Scientist: How can an antibody grip a surface where exposed hydrocarbon lies among charged side chains and open backbone groups? That is the problem on this bacterial RusA family crossover junction endodeoxyribonuclease.

The target is: MLPFEFIVTGSPVSLQTNNRTLLQNWKAKVRQAALDRLPVGASPIITPVRVIIAHYYKRQPPDIDNIIKPIIDGLNLVVYADDKQVTDLIVKRRNLKSLVNVQTIPAIIAQAFANDEPFVYVKIDVASEPFEL

The starting antibody Fv is: VH: EVQLVESGGGLVQPGGSLRLSCAASGFTDSYLMTTWVRQAPGKGLEWIGYIIVAFDKIYYASWAKSRSTISRDTSKNTVYLQMGSLRAEDMAVYYCARSPLSFLASPGAWGQGTTVTVSS VL: AIRMTQSPSSFSASTGDRVTITCQASESVSGLVSWYQQKPGKAPKLLIYYAKRLQSGVPSRFSGSGSGTDFTLTISSLQPEDFATYYCAQALPDDEFQIVFGGGTKVEIK

Predicted starting complex, target first:
Amino acid sequence: MLPFEFIVTGSPVSLQTNNRTLLQNWKAKVRQAALDRLPVGASPIITPVRVIIAHYYKRQPPDIDNIIKPIIDGLNLVVYADDKQVTDLIVKRRNLKSLVNVQTIPAIIAQAFANDEPFVYVKIDVASEPFEL
Amino acid sequence: EVQLVESGGGLVQPGGSLRLSCAASGFTDSYLMTTWVRQAPGKGLEWIGYIIVAFDKIYYASWAKSRSTISRDTSKNTVYLQMGSLRAEDMAVYYCARSPLSFLASPGAWGQGTTVTVSS
Amino acid sequence: AIRMTQSPSSFSASTGDRVTITCQASESVSGLVSWYQQKPGKAPKLLIYYAKRLQSGVPSRFSGSGSGTDFTLTISSLQPEDFATYYCAQALPDDEFQIVFGGGTKVEIK
């Protein structure tokens, strides 16, 4: 099943929001995006994983540490059994307005990038080797 | 062949406690979650709690937290439910269920149940 | 508190009928919705998981649909063995993780 990749359209909701409905809707959207890509009969990942989160934004993104927990929690029991399995975490943000003359665009991102609206790319992969920095 | 067998049911007095066992056999190493569910006579299904066995991660229904304990014995491939302060409304058939790896949130293997009767 | 409202609570139907059972979640949920069949004196049997995926060995006349708060189990042509009680359930894998069952729908012979 690894690497497992998916796209969530829209802007991520900060963990610190006072709007519980907005946060729950975002978590549900993340989970549904993962479920839509999940192979039929796939076994959940039970080993340590590396998670890459990349927020492609147009304006005023949330602090990148505040977008992590809603996304990681949304994947429990869908992609992996427990968020303790996330031993490696890489979080990025990229300004869509700054991405011009791009030579190579990963296929999974290409359609979302062409739509020119904010999105989040998520990748779950095997954890890095112990001493790989 | 996958089998789940609940045991430990029987007659208990109000204010007493129960200790139920869920023994698994025929699983080769493909279970991650054991769930306890009960059903009172003529009533619907009610979730009690579960354990993700690989991580010893345990969750309880809000109503069950204060008087329930889920635990396991890895050497026996067995999960336990202990519940105290029993009342008439705790009279039910108690099921254990396990999720295969591909259905962690949706248990597909169920035991036949063990009946707990609370005397009046 | 998160609730699943299942409707109807019971109804009568004939062999061959198209049967629809609904569940409504009190909050927006993902596709961690499942459907179970239970016959008297038996343990529940999983029919549908992840809202729409058919469990192995379950007849194709069963199907699941829905998203957000509204979910539906459909039996396209009711068979004699389908007279049973049906339950929906959802899993909510937040910090306090919960599994919540609907109240059940009894499908009776007309």

Colleague: It has to cover the nonpolar parts while giving partners to the polar groups it buries. The structures and outcomes here are computed, not measured, with each change in binding reflecting how a prediction model rates that variant's interface. H: and L: mark the heavy and light chains, each numbered sequentially, and unprefixed residues are the target's.

Scientist: What does H:serine 102 to glutamate do in CDR-H3?

Colleague: Predicted affinity holds steady. Both side chains rest against Gly41, and the new charge finds no partner. The starting design remains the current lead.

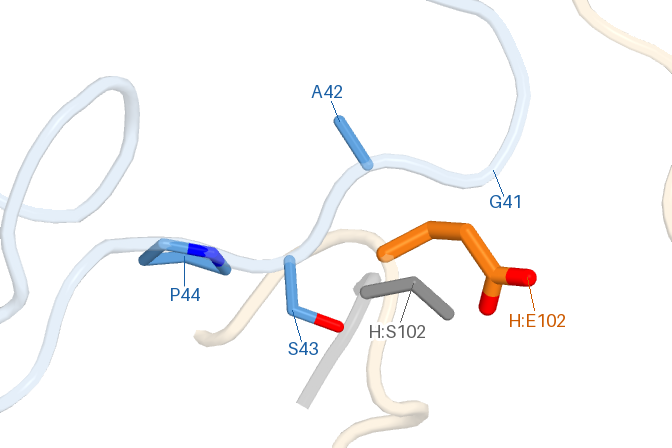
H:serine 102 to glutamate beside Gly41, Ala42, Ser43 and Pro44, with the old side chain gray, the new one orange and the target blue. Each close-up shows one of several predicted models, with close polar atoms joined by dashes; the description keeps to bonds found in a majority of the models.

Scientist: And H:serine 106 to alanine in CDR-H3, with L:phenylalanine 97 to glycine in CDR-L3?

Colleague: That mutant ranks better and becomes the current lead. Position H:106 has no lasting target contact either way, while L:Gly97 gives up the ring's contact with Leu77, and H:Ala105 loses Leu77 too. Lost contacts don't explain a gain, and neither substitution can be credited alone.

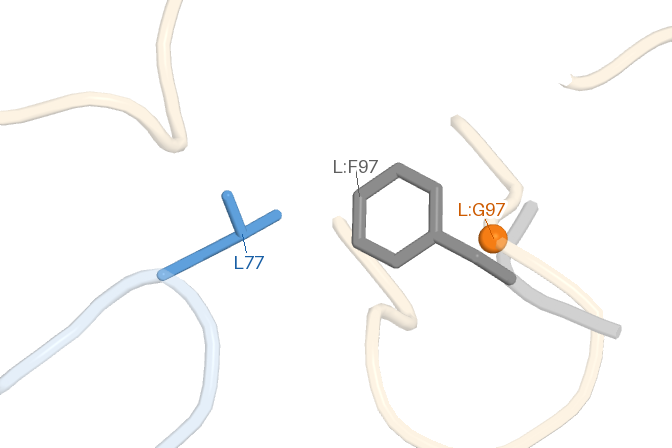
L:phenylalanine 97 to glycine, shown with Leu77.

Scientist: What about H:phenylalanine 103 to alanine, in CDR-H3?

Colleague: Predicted affinity rises, so the alanine is carried forward. Neither residue engages the target, but H:Met33 and H:Ala105 now meet Leu77. Removing the bulky ring may let the heavy chain settle closer.

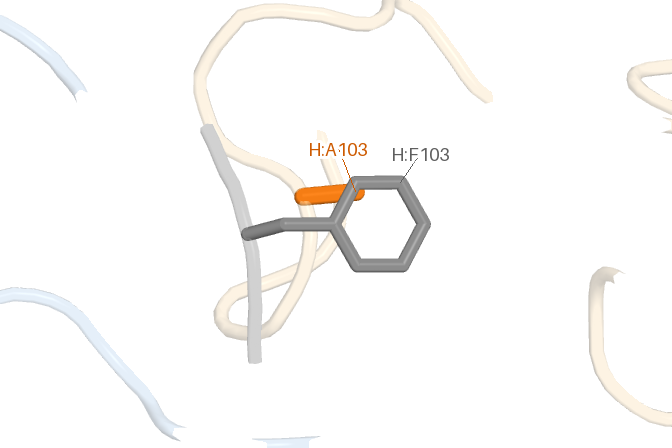
H:phenylalanine 103 to alanine, with no target residue near enough to draw.

Scientist: Suppose we combine H:leucine 101 to proline in CDR-H3 with L:proline 93 to leucine and L:aspartate 95 to histidine in CDR-L3?

Colleague: It ranks worse and is set aside. Position H:101 only grazes the target either way. L:Leu93 keeps Arg31 and Leu77 but loses Asn76. L:His95 trades a salt bridge with Lys69, and an awkward closeness to Asp73, for a hydrogen bond to Arg20. H:Met33 and H:Ala105 also leave Leu77, so the cause is hard to assign.

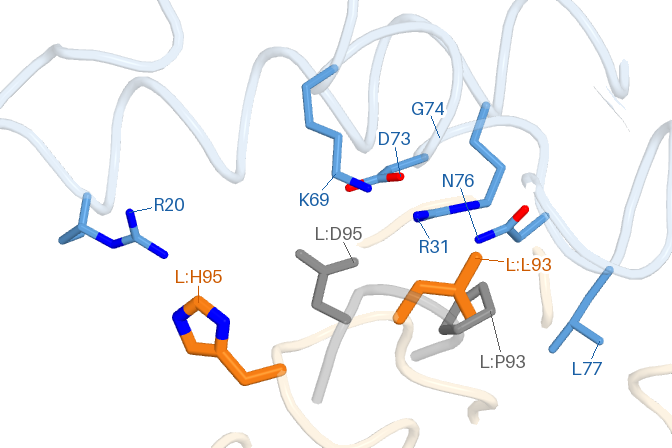
L:proline 93 to leucine and L:aspartate 95 to histidine, with target residues including Arg20, Arg31, Lys69, Asn76 and Leu77.

Scientist: How does L:aspartate 94 to tryptophan fare in CDR-L3?

Colleague: Predicted affinity falls, so the aspartate stays. It forms a salt bridge with Arg31, whereas tryptophan merely lies against Lys27 and Arg31. On this basic patch, extra surface apparently cannot replace a complementary charge.

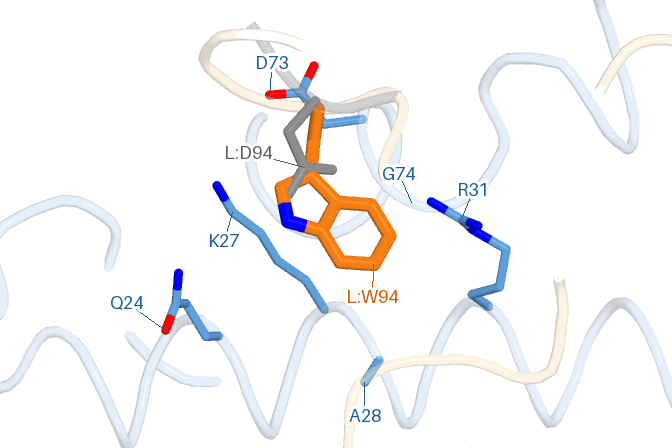
L:aspartate 94 to tryptophan, with target residues including Lys27 and Arg31.

Scientist: What of H:leucine 32 to methionine in CDR-H1, L:glycine 31 to alanine in CDR-L1 and L:arginine 53 to glutamate in CDR-L2?

Colleague: Together they rank worse, and none is kept. H:Met32 loses Ile46, while L:Ala31 preserves the backbone hydrogen bond to Gln32. L:Glu53 still touches Val40 but drops arginine's hydrogen bonds to the backbone of Leu35, Leu38 and Pro39. A carboxylate cannot donate to carbonyl oxygens, which makes it a plausible but unproven cause.

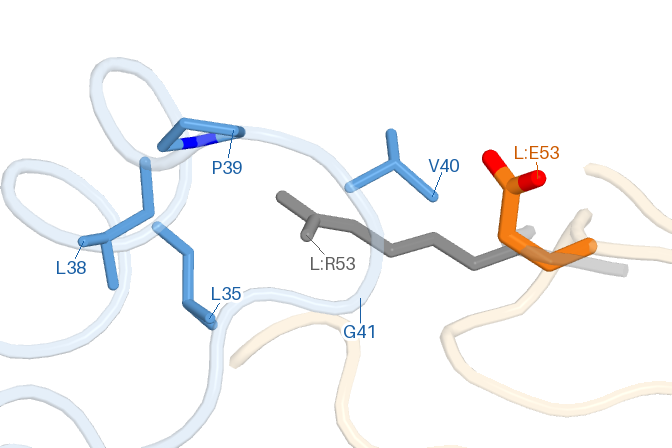
L:arginine 53 to glutamate beside Leu35, Leu38, Pro39, Val40 and Gly41.

Scientist: And H:alanine 105 to leucine in CDR-H3, L:leucine 32 to valine in CDR-L1 and L:arginine 53 to leucine?

Colleague: Predicted affinity falls sharply, leaving the current lead in place. H:Leu105 still meets Leu77, but the shorter L:Val32 keeps only Arg31, losing Leu35 and Val78. L:Leu53 disengages altogether. Losing packing and backbone hydrogen bonds together could explain the size of the drop.

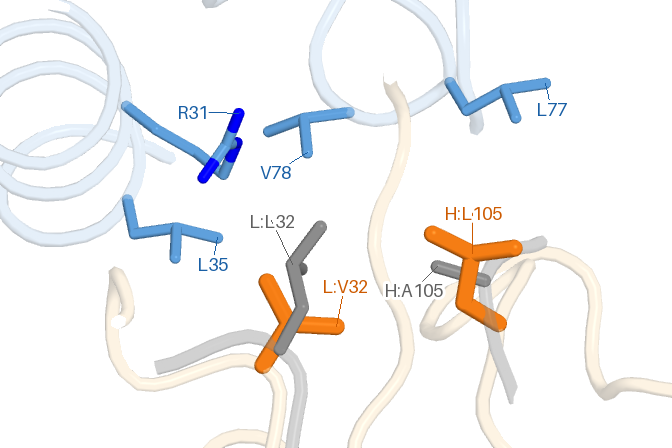
L:leucine 32 to valine and H:alanine 105 to leucine, with Arg31, Leu35, Leu77 and Val78.

Scientist: What happens with L:glycine 31 to leucine?

Colleague: This one ranks worse, so glycine remains. Leucine presses against Gln32 and Leu35, but the backbone hydrogen bond to Gln32 disappears and neighbouring L:Leu32 loses Leu35. The spot seems too tight for a large side chain.

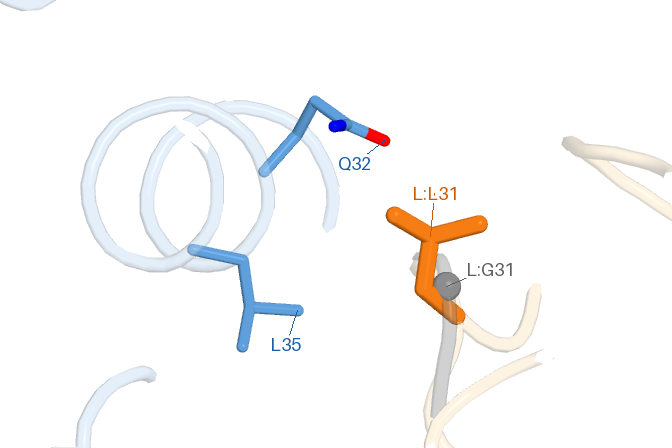
L:glycine 31 to leucine beside Gln32 and Leu35.

Scientist: And L:serine 28 to histidine, also in CDR-L1?

Colleague: The ranking is essentially unchanged, and serine stays. Both residues only brush Asn25 and Ala28, suggesting a peripheral position.

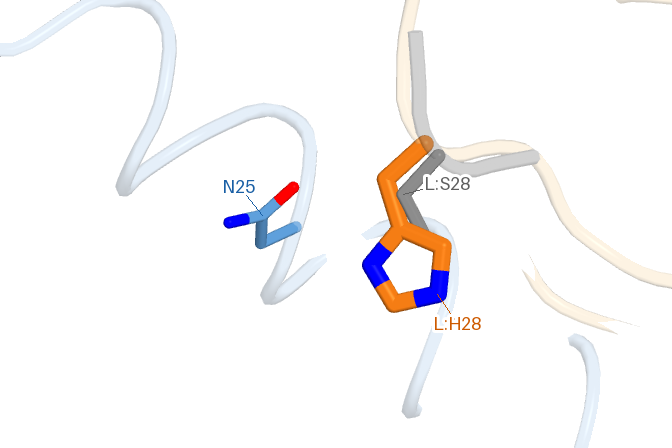
L:serine 28 to histidine, shown with Asn25.

Scientist: How about H:isoleucine 52 to glutamine in CDR-H2, H:serine 102 to glutamine and L:glycine 31 to serine?

Colleague: Predicted affinity rises, and this mutant becomes the current lead. Where isoleucine skimmed the surface, H:Gln52 hydrogen bonds to Asp82 and the Ala81 backbone. L:Ser31 keeps the backbone bond to Gln32 and adds another through its hydroxyl. H:Gln102 rests on Gly41 as serine did. The new polar pairings probably help, though their shares can't be separated.

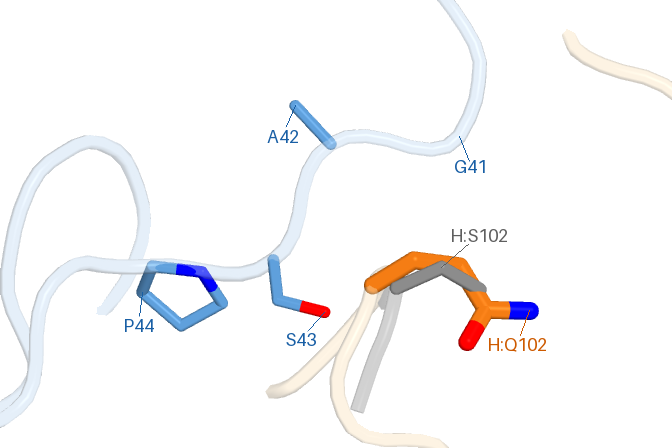
H:serine 102 to glutamine beside Gly41, Ala42, Ser43 and Pro44.

Scientist: Then H:glutamine 52 to tyrosine, H:leucine 104 to valine in CDR-H3 and L:serine 28 to proline?

Colleague: The combination ranks worse and is dropped. H:Tyr52 lies against Leu77 and Ala81 and keeps the backbone bond, but loses Asp82. H:Val104 reaches only Pro44, where leucine also covered Leu77 and Ala81. L:Pro28 settles against Asn25. Either heavy chain loss could be responsible.

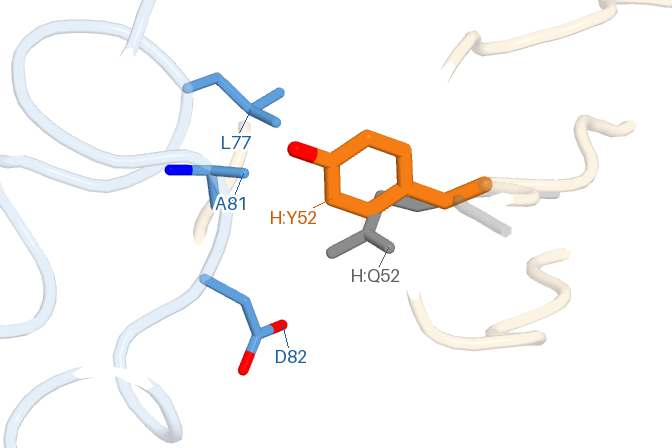
H:glutamine 52 to tyrosine, with Leu77, Ala81 and Asp82.

Scientist: What does L:proline 93 to serine do?

Colleague: Predicted affinity falls, so proline stays. Proline nestles against Arg31, Asn76 and Leu77. Serine still touches the latter two and hydrogen bonds with Arg31 and Asn76, but H:Met33 loses Leu77. The ring's shape and rigidity may be worth more than those bonds.

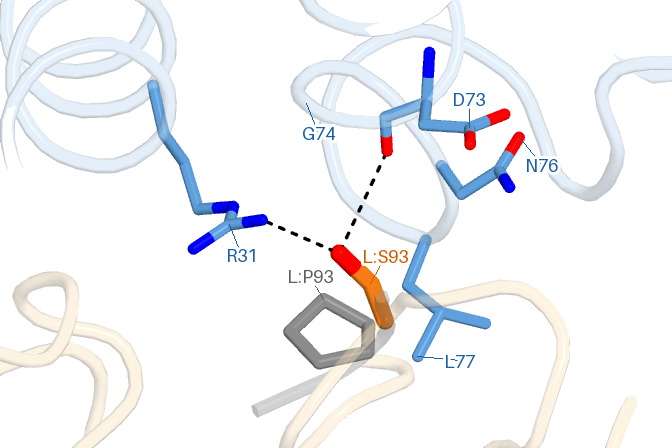
L:proline 93 to serine, with target residues including Arg31, Asn76 and Leu77.

Scientist: And L:proline 93 to leucine on its own?

Colleague: It ranks far worse and is not kept. Asn76 is lost again, L:Ser31 loses its backbone bond to Gln32, and L:Leu32 leaves Leu35. A bulkier residue seems to disturb the neighbouring loop as well. Since serine also falls short, compact proline appears to fit this spot particularly well.

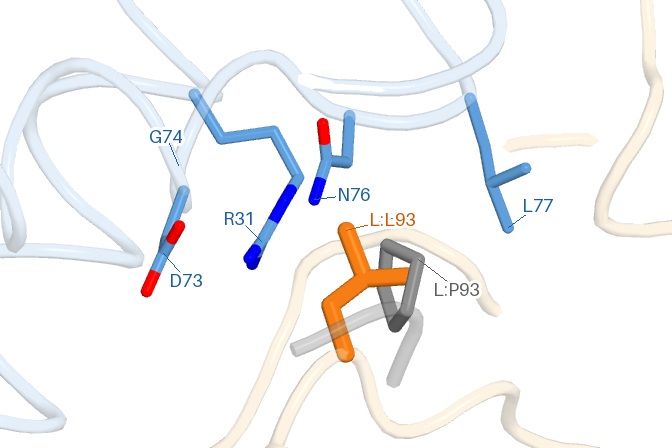
L:proline 93 to leucine, with target residues including Arg31, Asn76 and Leu77.

Scientist: What about H:aspartate 29 to isoleucine in CDR-H1, with H:leucine 101 to glutamate?

Colleague: Predicted affinity is about level, and the current lead stands. Position H:29 stays clear of the target, and H:101 only skims Ser43 and Pro44 with either side chain. Contacts gained elsewhere, including H:Tyr31 with Ile46, bring no evident benefit.

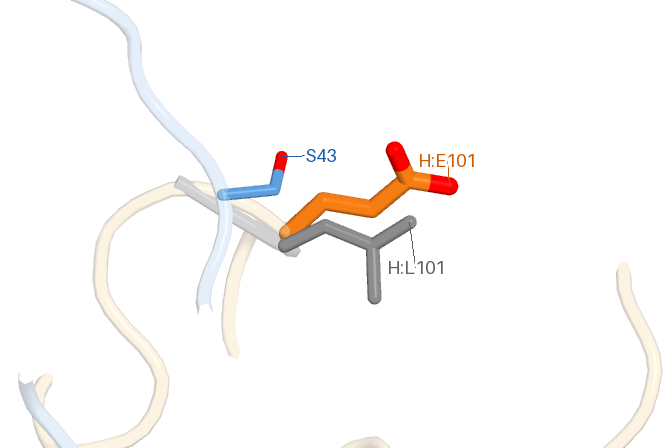
H:leucine 101 to glutamate, shown with Ser43.

Scientist: Which design comes out best overall?

Colleague: The one carrying H:Gln52, H:Gln102, H:Ala103, H:Ala106, L:Ser31 and L:Gly97. It ranks far better than the start, with moderate confidence in its predicted interface.

Its sequence is: VH: EVQLVESGGGLVQPGGSLRLSCAASGFTDSYLMTTWVRQAPGKGLEWIGYIQVAFDKIYYASWAKSRSTISRDTSKNTVYLQMGSLRAEDMAVYYCARSPLQALAAPGAWGQGTTVTVSS VL: AIRMTQSPSSFSASTGDRVTITCQASESVSSLVSWYQQKPGKAPKLLIYYAKRLQSGVPSRFSGSGSGTDFTLTISSLQPEDFATYYCAQALPDDEGQIVFGGGTKVEIK

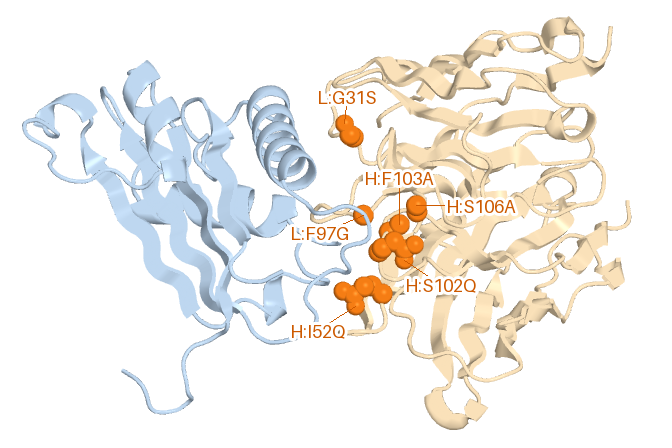
The whole final complex, with the target pale blue, the binder pale orange and side chains that differ from the start as orange spheres.

Scientist: So what does this target want from a binder?

Colleague: The predictions favor nonpolar cover around Leu77 from L:Pro93, H:Leu104 and H:Met33, with L:Leu32 spanning Arg31, Leu35 and Val78. Around that, they favor matched polar partners: L:Asp94 for Arg31, L:Arg53 for the backbone of Leu35, Leu38 and Pro39, a small L:Ser31 for Gln32, and H:Gln52 and H:Lys57 for Asp82. Support is clearest for L:Pro93 and L:Asp94, each changed in isolation.

They argue against replacing either, and against bulk at L:31 or H:103. Less certainly, they disfavor shortening L:Leu32 or H:Leu104 and removing the hydrogen bond donors at L:53. Edge positions such as L:28, H:101 and H:102 appear more tolerant.